# Changing a minibinder against a Bolinopsis leucine-rich repeat protein

The target was leucine-rich repeat-containing protein 51-like isoform X1 from Bolinopsis microptera, possibly just one domain of it: MSVKTLNNMAPPLDFSFKNLATLTDSLEEEPRKGTKLKDTELQEGYTDIVTAVRYNNNSIHDLGDLVPSITSLVVNPAAISWLDFSFNDINALDDALLQFPKITTLYLHGNQLMSLNEVKRLSGLPGLRTLTLHGNPLEALDGYRQFVLGTLPSLKQLDFSSVTKQDRADAENWKKLCSKKMKMSKKKKAAE

The starting design was an 84-residue minibinder: MTKEEVREELKKELKKFRERFGLSDREFEQVTKEALFDLDHLMRLYLGGKFNEEVVERIFNDDNMNSFDRELYYVMKSLIKRLR

In silico complex, binder last:
Amino acid sequence: MSVKTLNNMAPPLDFSFKNLATLTDSLEEEPRKGTKLKDTELQEGYTDIVTAVRYNNNSIHDLGDLVPSITSLVVNPAAISWLDFSFNDINALDDALLQFPKITTLYLHGNQLMSLNEVKRLSGLPGLRTLTLHGNPLEALDGYRQFVLGTLPSLKQLDFSSVTKQDRADAENWKKLCSKKMKMSKKKKAAE
Amino acid sequence: MTKEEVREELKKELKKFRERFGLSDREFEQVTKEALFDLDHLMRLYLGGKFNEEVVERIFNDDNMNSFDRELYYVMKSLIKRLR
């Protein structure tokens, strides 16, 4: 009789702190072994399903090669649900993220994202529940939190904080205010 | 404690982490920058009344976070509770 619970989850595939400039650089690197916690070798995870990849603390700026990189590294790319890109040089998101529909957790804090329009790309991730975007230039934009929550109504946590009912109400009010401003600006241009 | 005192205490704790986790000079520099960034963010949540210990603990106790992140969180939690 086995007391273990059947679990197909492998430890995260860890490329943190590898001085990567591109995602494909990870194909030339050995991932960090279980960080000494369980001494589980990544090769052992070959028989288990990898669902998490760590790319934090590198110099990655372009996510365009995410699909081919992950496909080369893991047995079942469709199972990826957790990605850490924090502390890189990412200045634009990429629709490559949408090829991983089971993403529930995405860390992007400490990057170079400038535009709130990048957040709209994430609306294609139906299961996204936990997101970080703090420490990007877009955080300083007026209405940052309200826009993110209004664009991503399924989020449960943003920037290490729970999404509250008040947060949702504020996001709705912000959306209405922005819509009113857009209509007033169009009327002003038309009358000129 | 002031924010500055909290930051200095975290730096002291990070030197102990360097020894235990075998961080290279480059890794230690990057980790220190990241840890101070996370600390500053958590302090803003705490002072703003948005720090939910249970939520943040769940995030850092996620199985996909390594033991370094978890231990660092507990150090940061202890320190931010001493803010004035």

The site combined the target's strand residues Ala52, Arg54, Trp82 and Tyr107 with loops bearing Phe17, Phe87, His109, His134 and Phe160. The binder met it mainly with helix 2, helix 3 and the loop after helix 3.

All structures and binding outcomes here were computed, not measured in an experiment. Each round changed the baseline, meaning the best design so far, and was compared with it.

## Round 1: p.Asn52Asp

Replacing the binder's loop residue Asn52 with aspartate ranked better. Asparagine had made no lasting target contact, and aspartate only grazed the target's Ser162, too little to explain the gain. Asp52 entered the baseline.

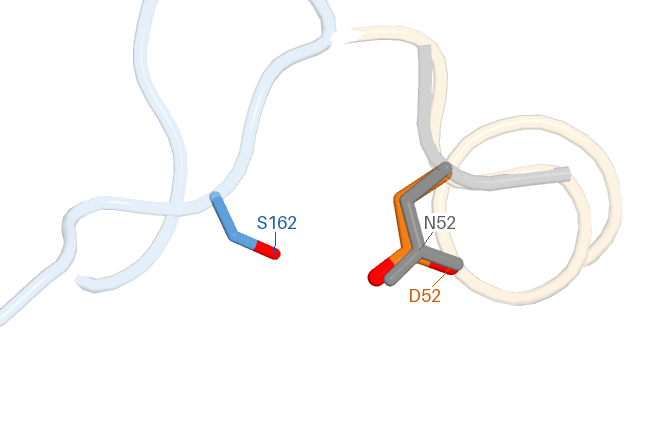
The p.Asn52Asp change near Ser162, with the old side chain gray, the new one orange and target residues blue. These views use one predicted model apiece and draw its polar contacts as dashes; the description keeps to bonds found in a majority of the models.

## Round 2: p.Asn64Tyr

Predicted binding was weaker with tyrosine at position 64, in the loop after helix 3. Like asparagine, it lay against the target's Pro12, Ala52 and Trp82, and it added a hydrogen bond to the target's Thr51. The ring may have been too bulky here despite that bond. Asn64 stayed.

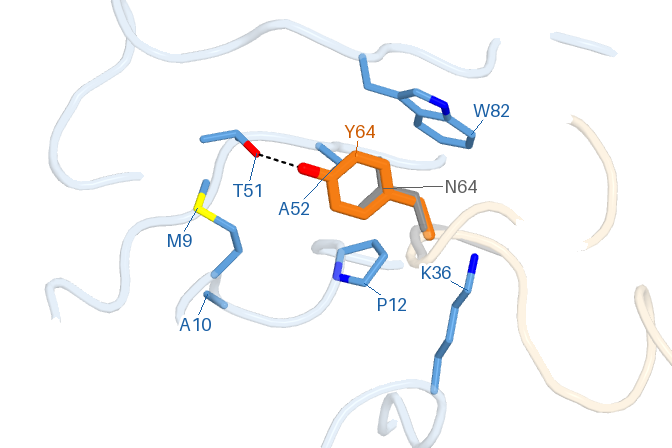
The p.Asn64Tyr change among target Pro12, Thr51, Ala52 and Trp82.

## Round 3: p.Phe60Met

Methionine at position 60 in helix 3 scored below the baseline. Phenylalanine had rested on the target's Phe160, whereas methionine found no stable partner. The binder's Val55 gained contact with that ring, but apparently could not replace the aromatic pairing. Phe60 was retained.

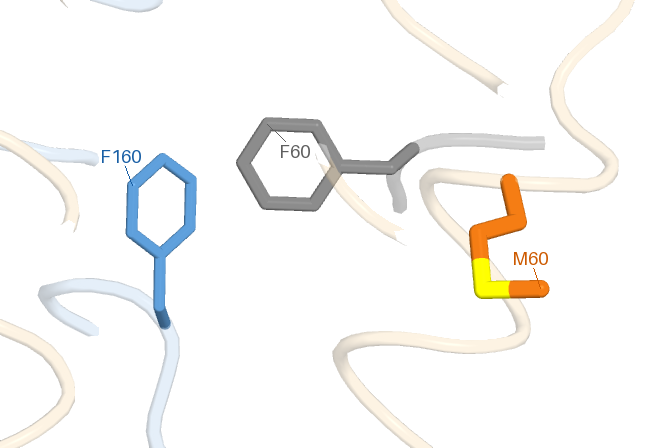
The p.Phe60Met change beside target Phe160.

## Round 4: p.His41Val

Computed binding went down sharply when valine replaced His41 in helix 2. Histidine had contacted the target's His134, Asp159 and Phe160 and hydrogen-bonded to the Asp159 backbone. Valine still reached both rings but lost Asp159. Its short, nonpolar side chain cannot form that bond, a likely reason for the drop. His41 remained.

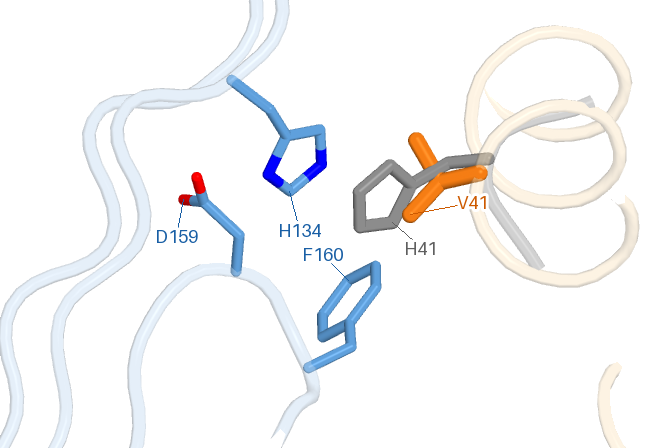
The p.His41Val change with target His134, Asp159 and Phe160.

## Round 5: p.Asp38Glu

Lengthening Asp38 in helix 2 to glutamate left the ranking about level. Aspartate had only skimmed the target's Phe87, His109 and Phe160. Glutamate hydrogen-bonded to the target's His109 and His134 and pressed against Phe160, but the binder's His41 lost its Phe160 contact, perhaps cancelling the benefit. The baseline stood.

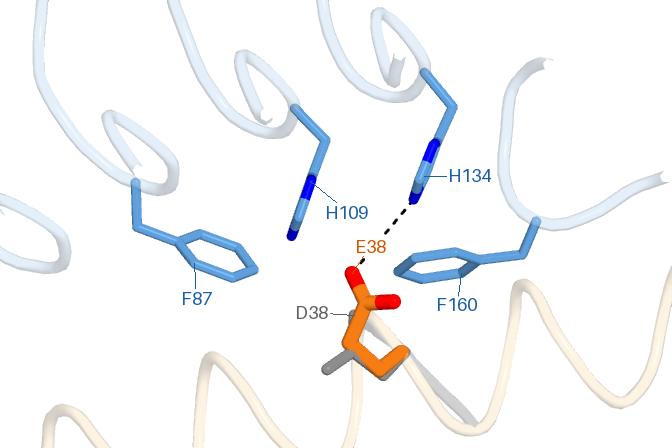
The p.Asp38Glu change near target Phe87, His109, His134 and Phe160.

## Round 6: p.Ile59Met

Methionine in place of Ile59 in helix 3 was predicted to diminish binding. It kept isoleucine's contact with the target's Phe160 and also reached Tyr107 and Gln157. The wider reach did not help, possibly because a compact, branched side chain fitted better. Ile59 was kept.

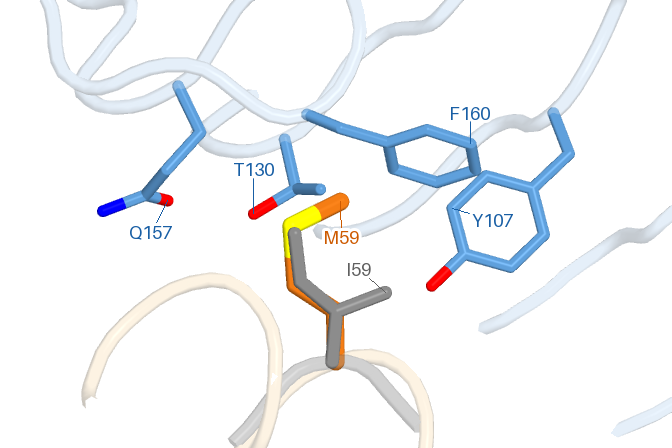
The p.Ile59Met change with target Tyr107, Gln157 and Phe160.

## Round 7: p.Gln30Phe and p.Val55Thr

Together, these changes in helices 2 and 3 ranked worse. Phe30 lay against the target's Phe17, as glutamine had. Valine had only brushed the target's Gln157 and Ser162, while Thr55 hydrogen-bonded to Ser162. The binder's Asp69 also lost its salt bridge to the target's Arg54. Neither change could be blamed separately, and both were dropped.

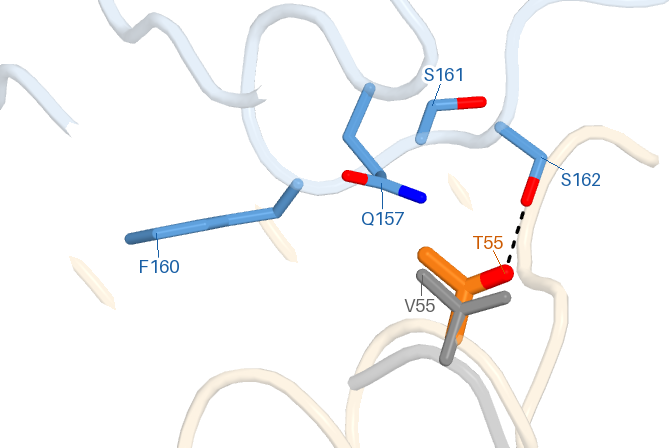
The p.Val55Thr change near target Gln157, Phe160 and Ser162.

## Round 8: p.Arg26Lys and p.Val55Gln

This pair scored below the baseline. In helix 2, Lys26 preserved arginine's hydrogen bond to the target's Asn19. Gln55 turned valine's glancing contact with the target's Ser162 into a hydrogen bond. These contacts did not explain the decline, and neither change was adopted.

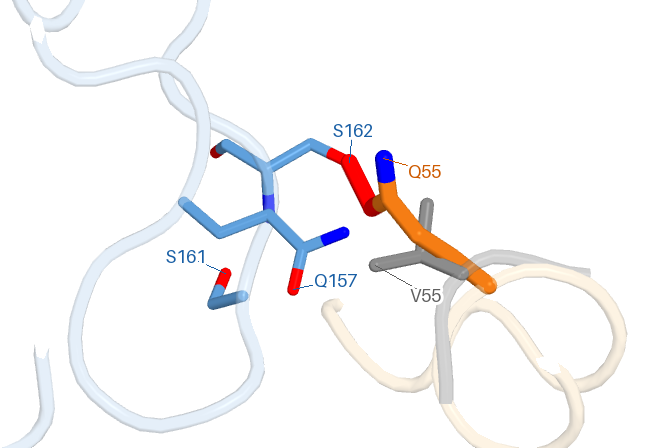
The p.Val55Gln change near target Gln157, Ser161 and Ser162.

## Round 9: p.Asp69Leu

Computed binding went up with leucine at position 69 in helix 4. Aspartate's salt bridge to the target's Arg54 vanished, and leucine made no persistent target contact. However, the binder's Asp62 gained a hydrogen bond to the target's Trp82, and its Met65 a backbone hydrogen bond to Arg54. The benefit may therefore have been indirect, through a resettled loop. Leu69 was carried forward.

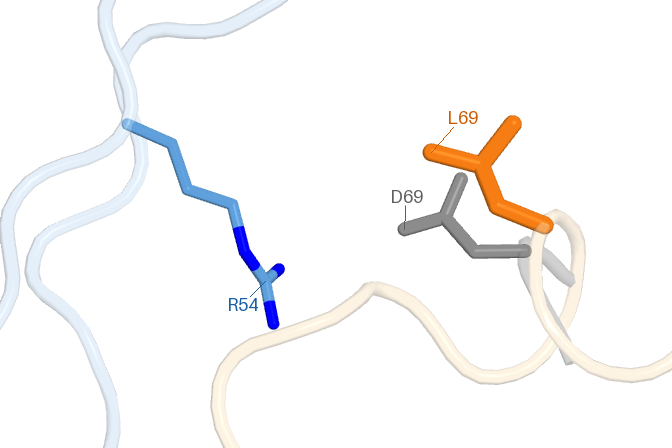
The p.Asp69Leu change beside target Arg54.

## Round 10: p.Phe37Met

Swapping Phe37 in helix 2 for methionine ranked worse. The ring had covered the target's Phe87, His134 and Gly135. Methionine traded His134 for Gly110, and new contacts elsewhere, including a salt bridge from binder Arg44 to target Glu139, did not compensate. A flat ring may have held this patch more reliably. Phe37 stayed.

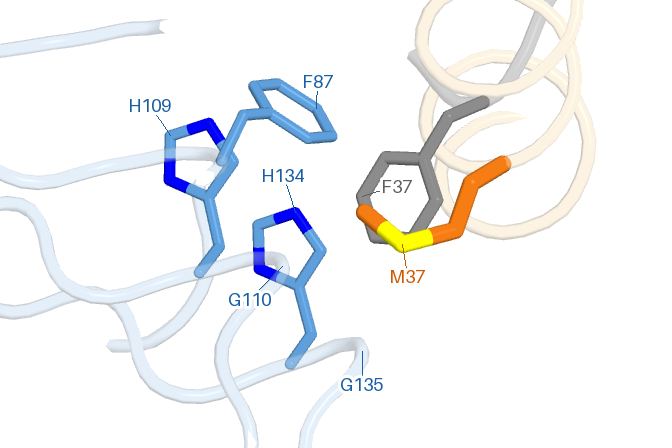
The p.Phe37Met change with target Phe87, Gly110, His134 and Gly135.

## Round 11: p.Asn64Lys and p.Asn66Leu

Predicted binding was far weaker after these two loop changes. Asn64 had nestled against the target's Pro12, Ala52 and Trp82, with a backbone hydrogen bond to Arg54, while Asn66 had lightly touched the target's Asp14 and Arg54. The variant could not be placed reliably, so its contacts were unknown. Lysine near Arg54 might have been repelled, but neither change was tested alone. Both were discarded.

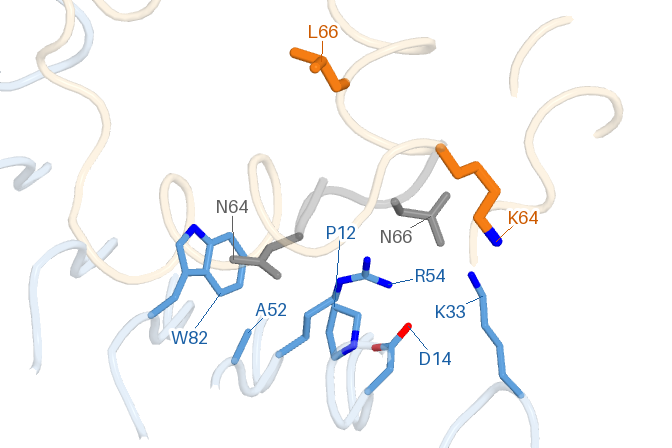
The p.Asn64Lys and p.Asn66Leu variant laid onto the earlier pose, near target Pro12, Asp14, Arg54 and Trp82.

## Round 12: p.Asp38Ile

Isoleucine at position 38 was predicted to diminish binding. Of aspartate's faint contacts with the target's Phe87, His109 and Phe160, only the last remained. The contacts offered little explanation, and the baseline kept Asp38.

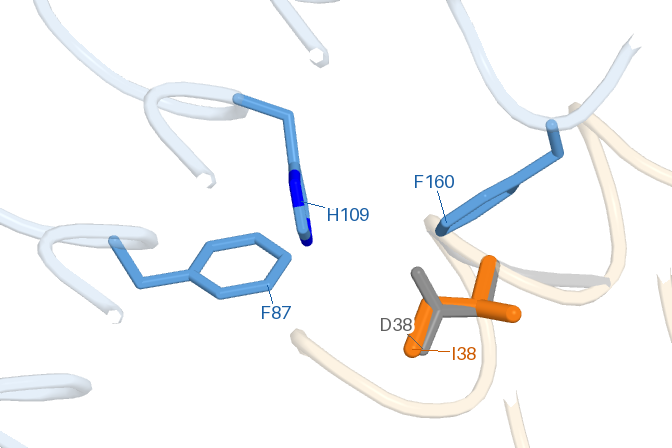
The p.Asp38Ile change near target Phe87, His109 and Phe160.

## Round 13: p.Gln30Tyr

With tyrosine at position 30, computed binding went down. Glutamine had sat against the target's Phe17, whereas tyrosine merely grazed Phe17, Asn19 and Asn57. A slim, flexible side chain seemed to suit this spot better. Gln30 remained.

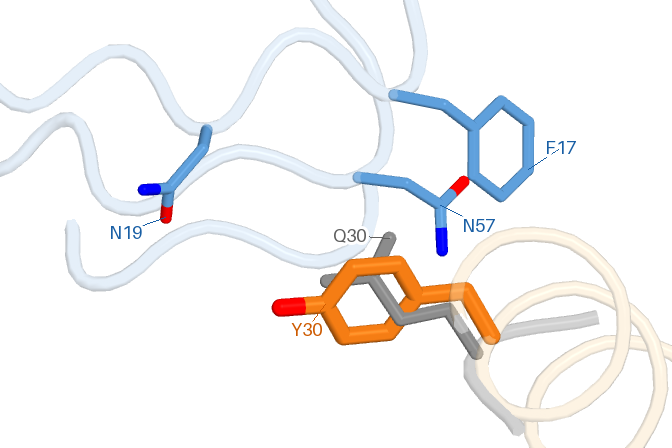
The p.Gln30Tyr change near target Phe17, Asn19 and Asn57.

## Round 14: p.Glu34Met and p.Asp38Ile

These two helix 2 changes scored above the baseline. Glu34 had lain against the target's Phe87, while Met34 spanned both Phe87 and Phe17, plausibly a better use of two nonpolar rings. Ile38, like aspartate, hardly engaged the target. Since it had ranked worse alone, the gain probably came from Met34 or from the combination. Both joined the baseline.

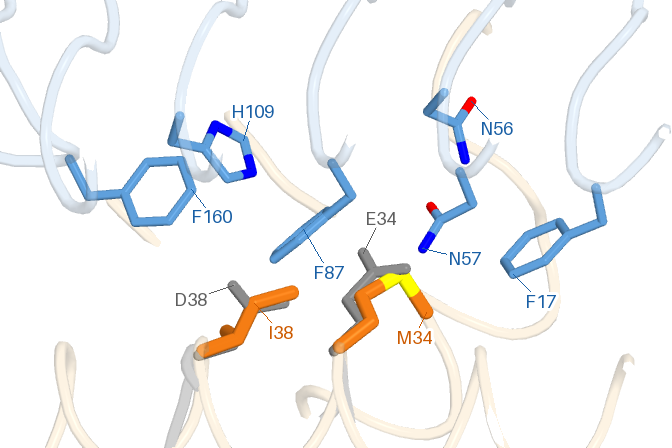
The p.Glu34Met and p.Asp38Ile changes with target Phe17, Phe87, His109 and Phe160.

## Round 15: p.Ile59Tyr

Tyrosine at position 59 ranked far worse. It kept isoleucine's contact with the target's Phe160 and added Tyr107 and His109, but the binder's Phe60 lost its hold on Phe160. The large ring may have crowded its neighbour. As in round 6, reaching farther did not pay, and Ile59 stayed.

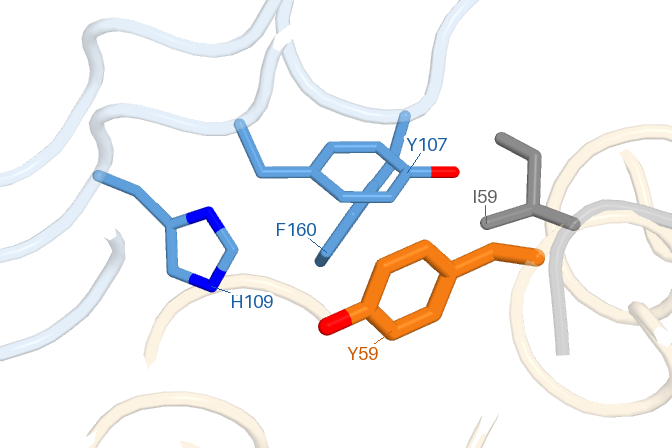
The p.Ile59Tyr change with target Tyr107, His109 and Phe160.

## Round 16: p.Phe37Met and p.Phe68Leu

Predicted binding was essentially unchanged by this pair. Met37 now matched phenylalanine's contacts with the target's Phe87, His109, His134 and Gly135, while Leu68 in helix 4 lost the contact Phe68 had made with the target's Phe17. Retaining His134 might explain the contrast with round 10, though the baseline and the accompanying change also differed. Neither change was kept.

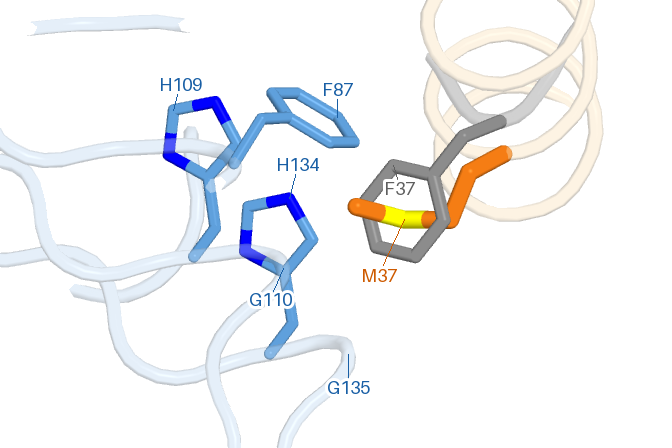
The p.Phe37Met change with target Phe87, His109, His134 and Gly135.

## Round 17: p.Leu69Glu

Glutamate at position 69 scored on a par with the baseline. Unlike leucine, it formed a salt bridge with the target's Arg54, but the loop hydrogen bonds gained in round 9 disappeared. The two arrangements seemed interchangeable, so removing a charge could not by itself explain that earlier gain. Leu69 remained.

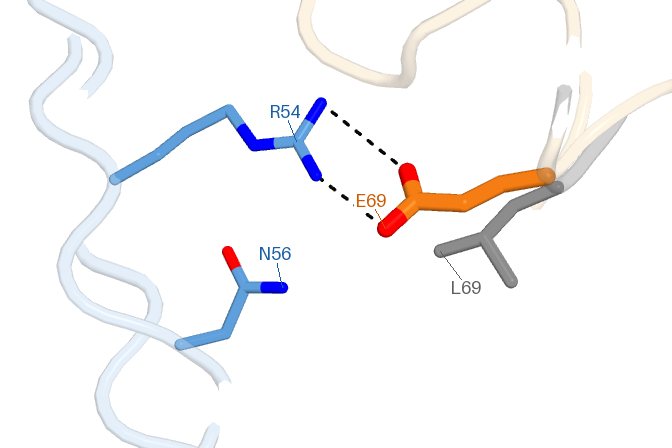
The p.Leu69Glu change near target Arg54 and Asn56.

## Round 18: p.Met34Ala and p.Asn64Tyr

Computed binding went down steeply with this pair. Ala34 kept the target's Phe87 but lost Phe17, and Tyr64 again added a hydrogen bond to the target's Thr51. The pose shifted, and the binder's Phe37 lost contact with the target's His109 and His134. Tyr64 had already ranked worse alone, so Ala34's share was uncertain. Both were rejected.

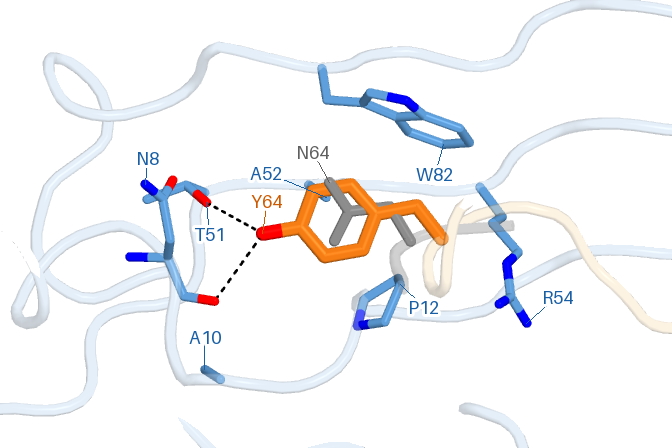
The p.Asn64Tyr change among target Pro12, Thr51, Ala52, Arg54 and Trp82.

## The final design

The best design came from round 14 and carried p.Glu34Met, p.Asp38Ile, p.Asn52Asp and p.Asp69Leu. It ranked far better than the start, with a confidently predicted interface.

Its sequence was: MTKEEVREELKKELKKFRERFGLSDREFEQVTKMALFILDHLMRLYLGGKFDEEVVERIFNDDNMNSFLRELYYVMKSLIKRLR

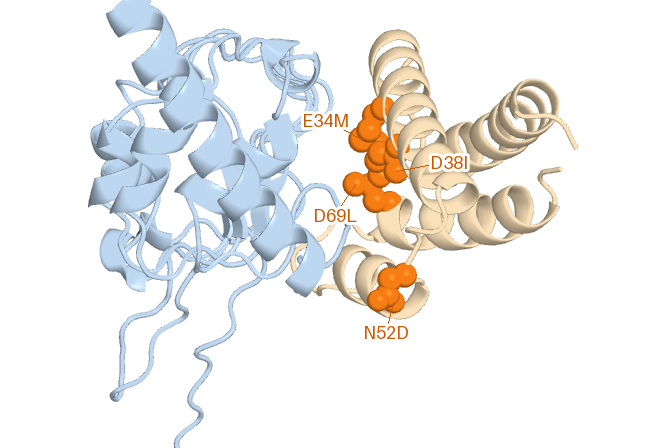
The final complex, with the target pale blue, the binder pale orange and side chains differing from the start as orange spheres.

## What this target wants from a binder

Along binder helix 2, the predictions favored a slim glutamine at 30 against the target's Phe17, a long nonpolar side chain at 34 spanning Phe17 and Phe87, and a ring at 37 over Phe87 and His134, although methionine was tolerated there in one setting. Position 41 favored histidine, able to hydrogen-bond to the target's Asp159 backbone.

Around the target's Phe160, they favored compact isoleucine at binder position 59 and aromatic phenylalanine at 60. In the binder's loops, they favored a small asparagine at 64 beside the target's Trp82, and aspartate at 52 for unclear reasons. Position 69 accepted leucine or glutamate, so a salt bridge to the target's Arg54 was optional.

The predictions argued against bulky rings at binder positions 30, 59 and 64, and against giving up the polar reach of His41. Extra hydrogen bonds did not guarantee stronger predicted binding, and the designs that ranked best kept the target's aromatic rings covered.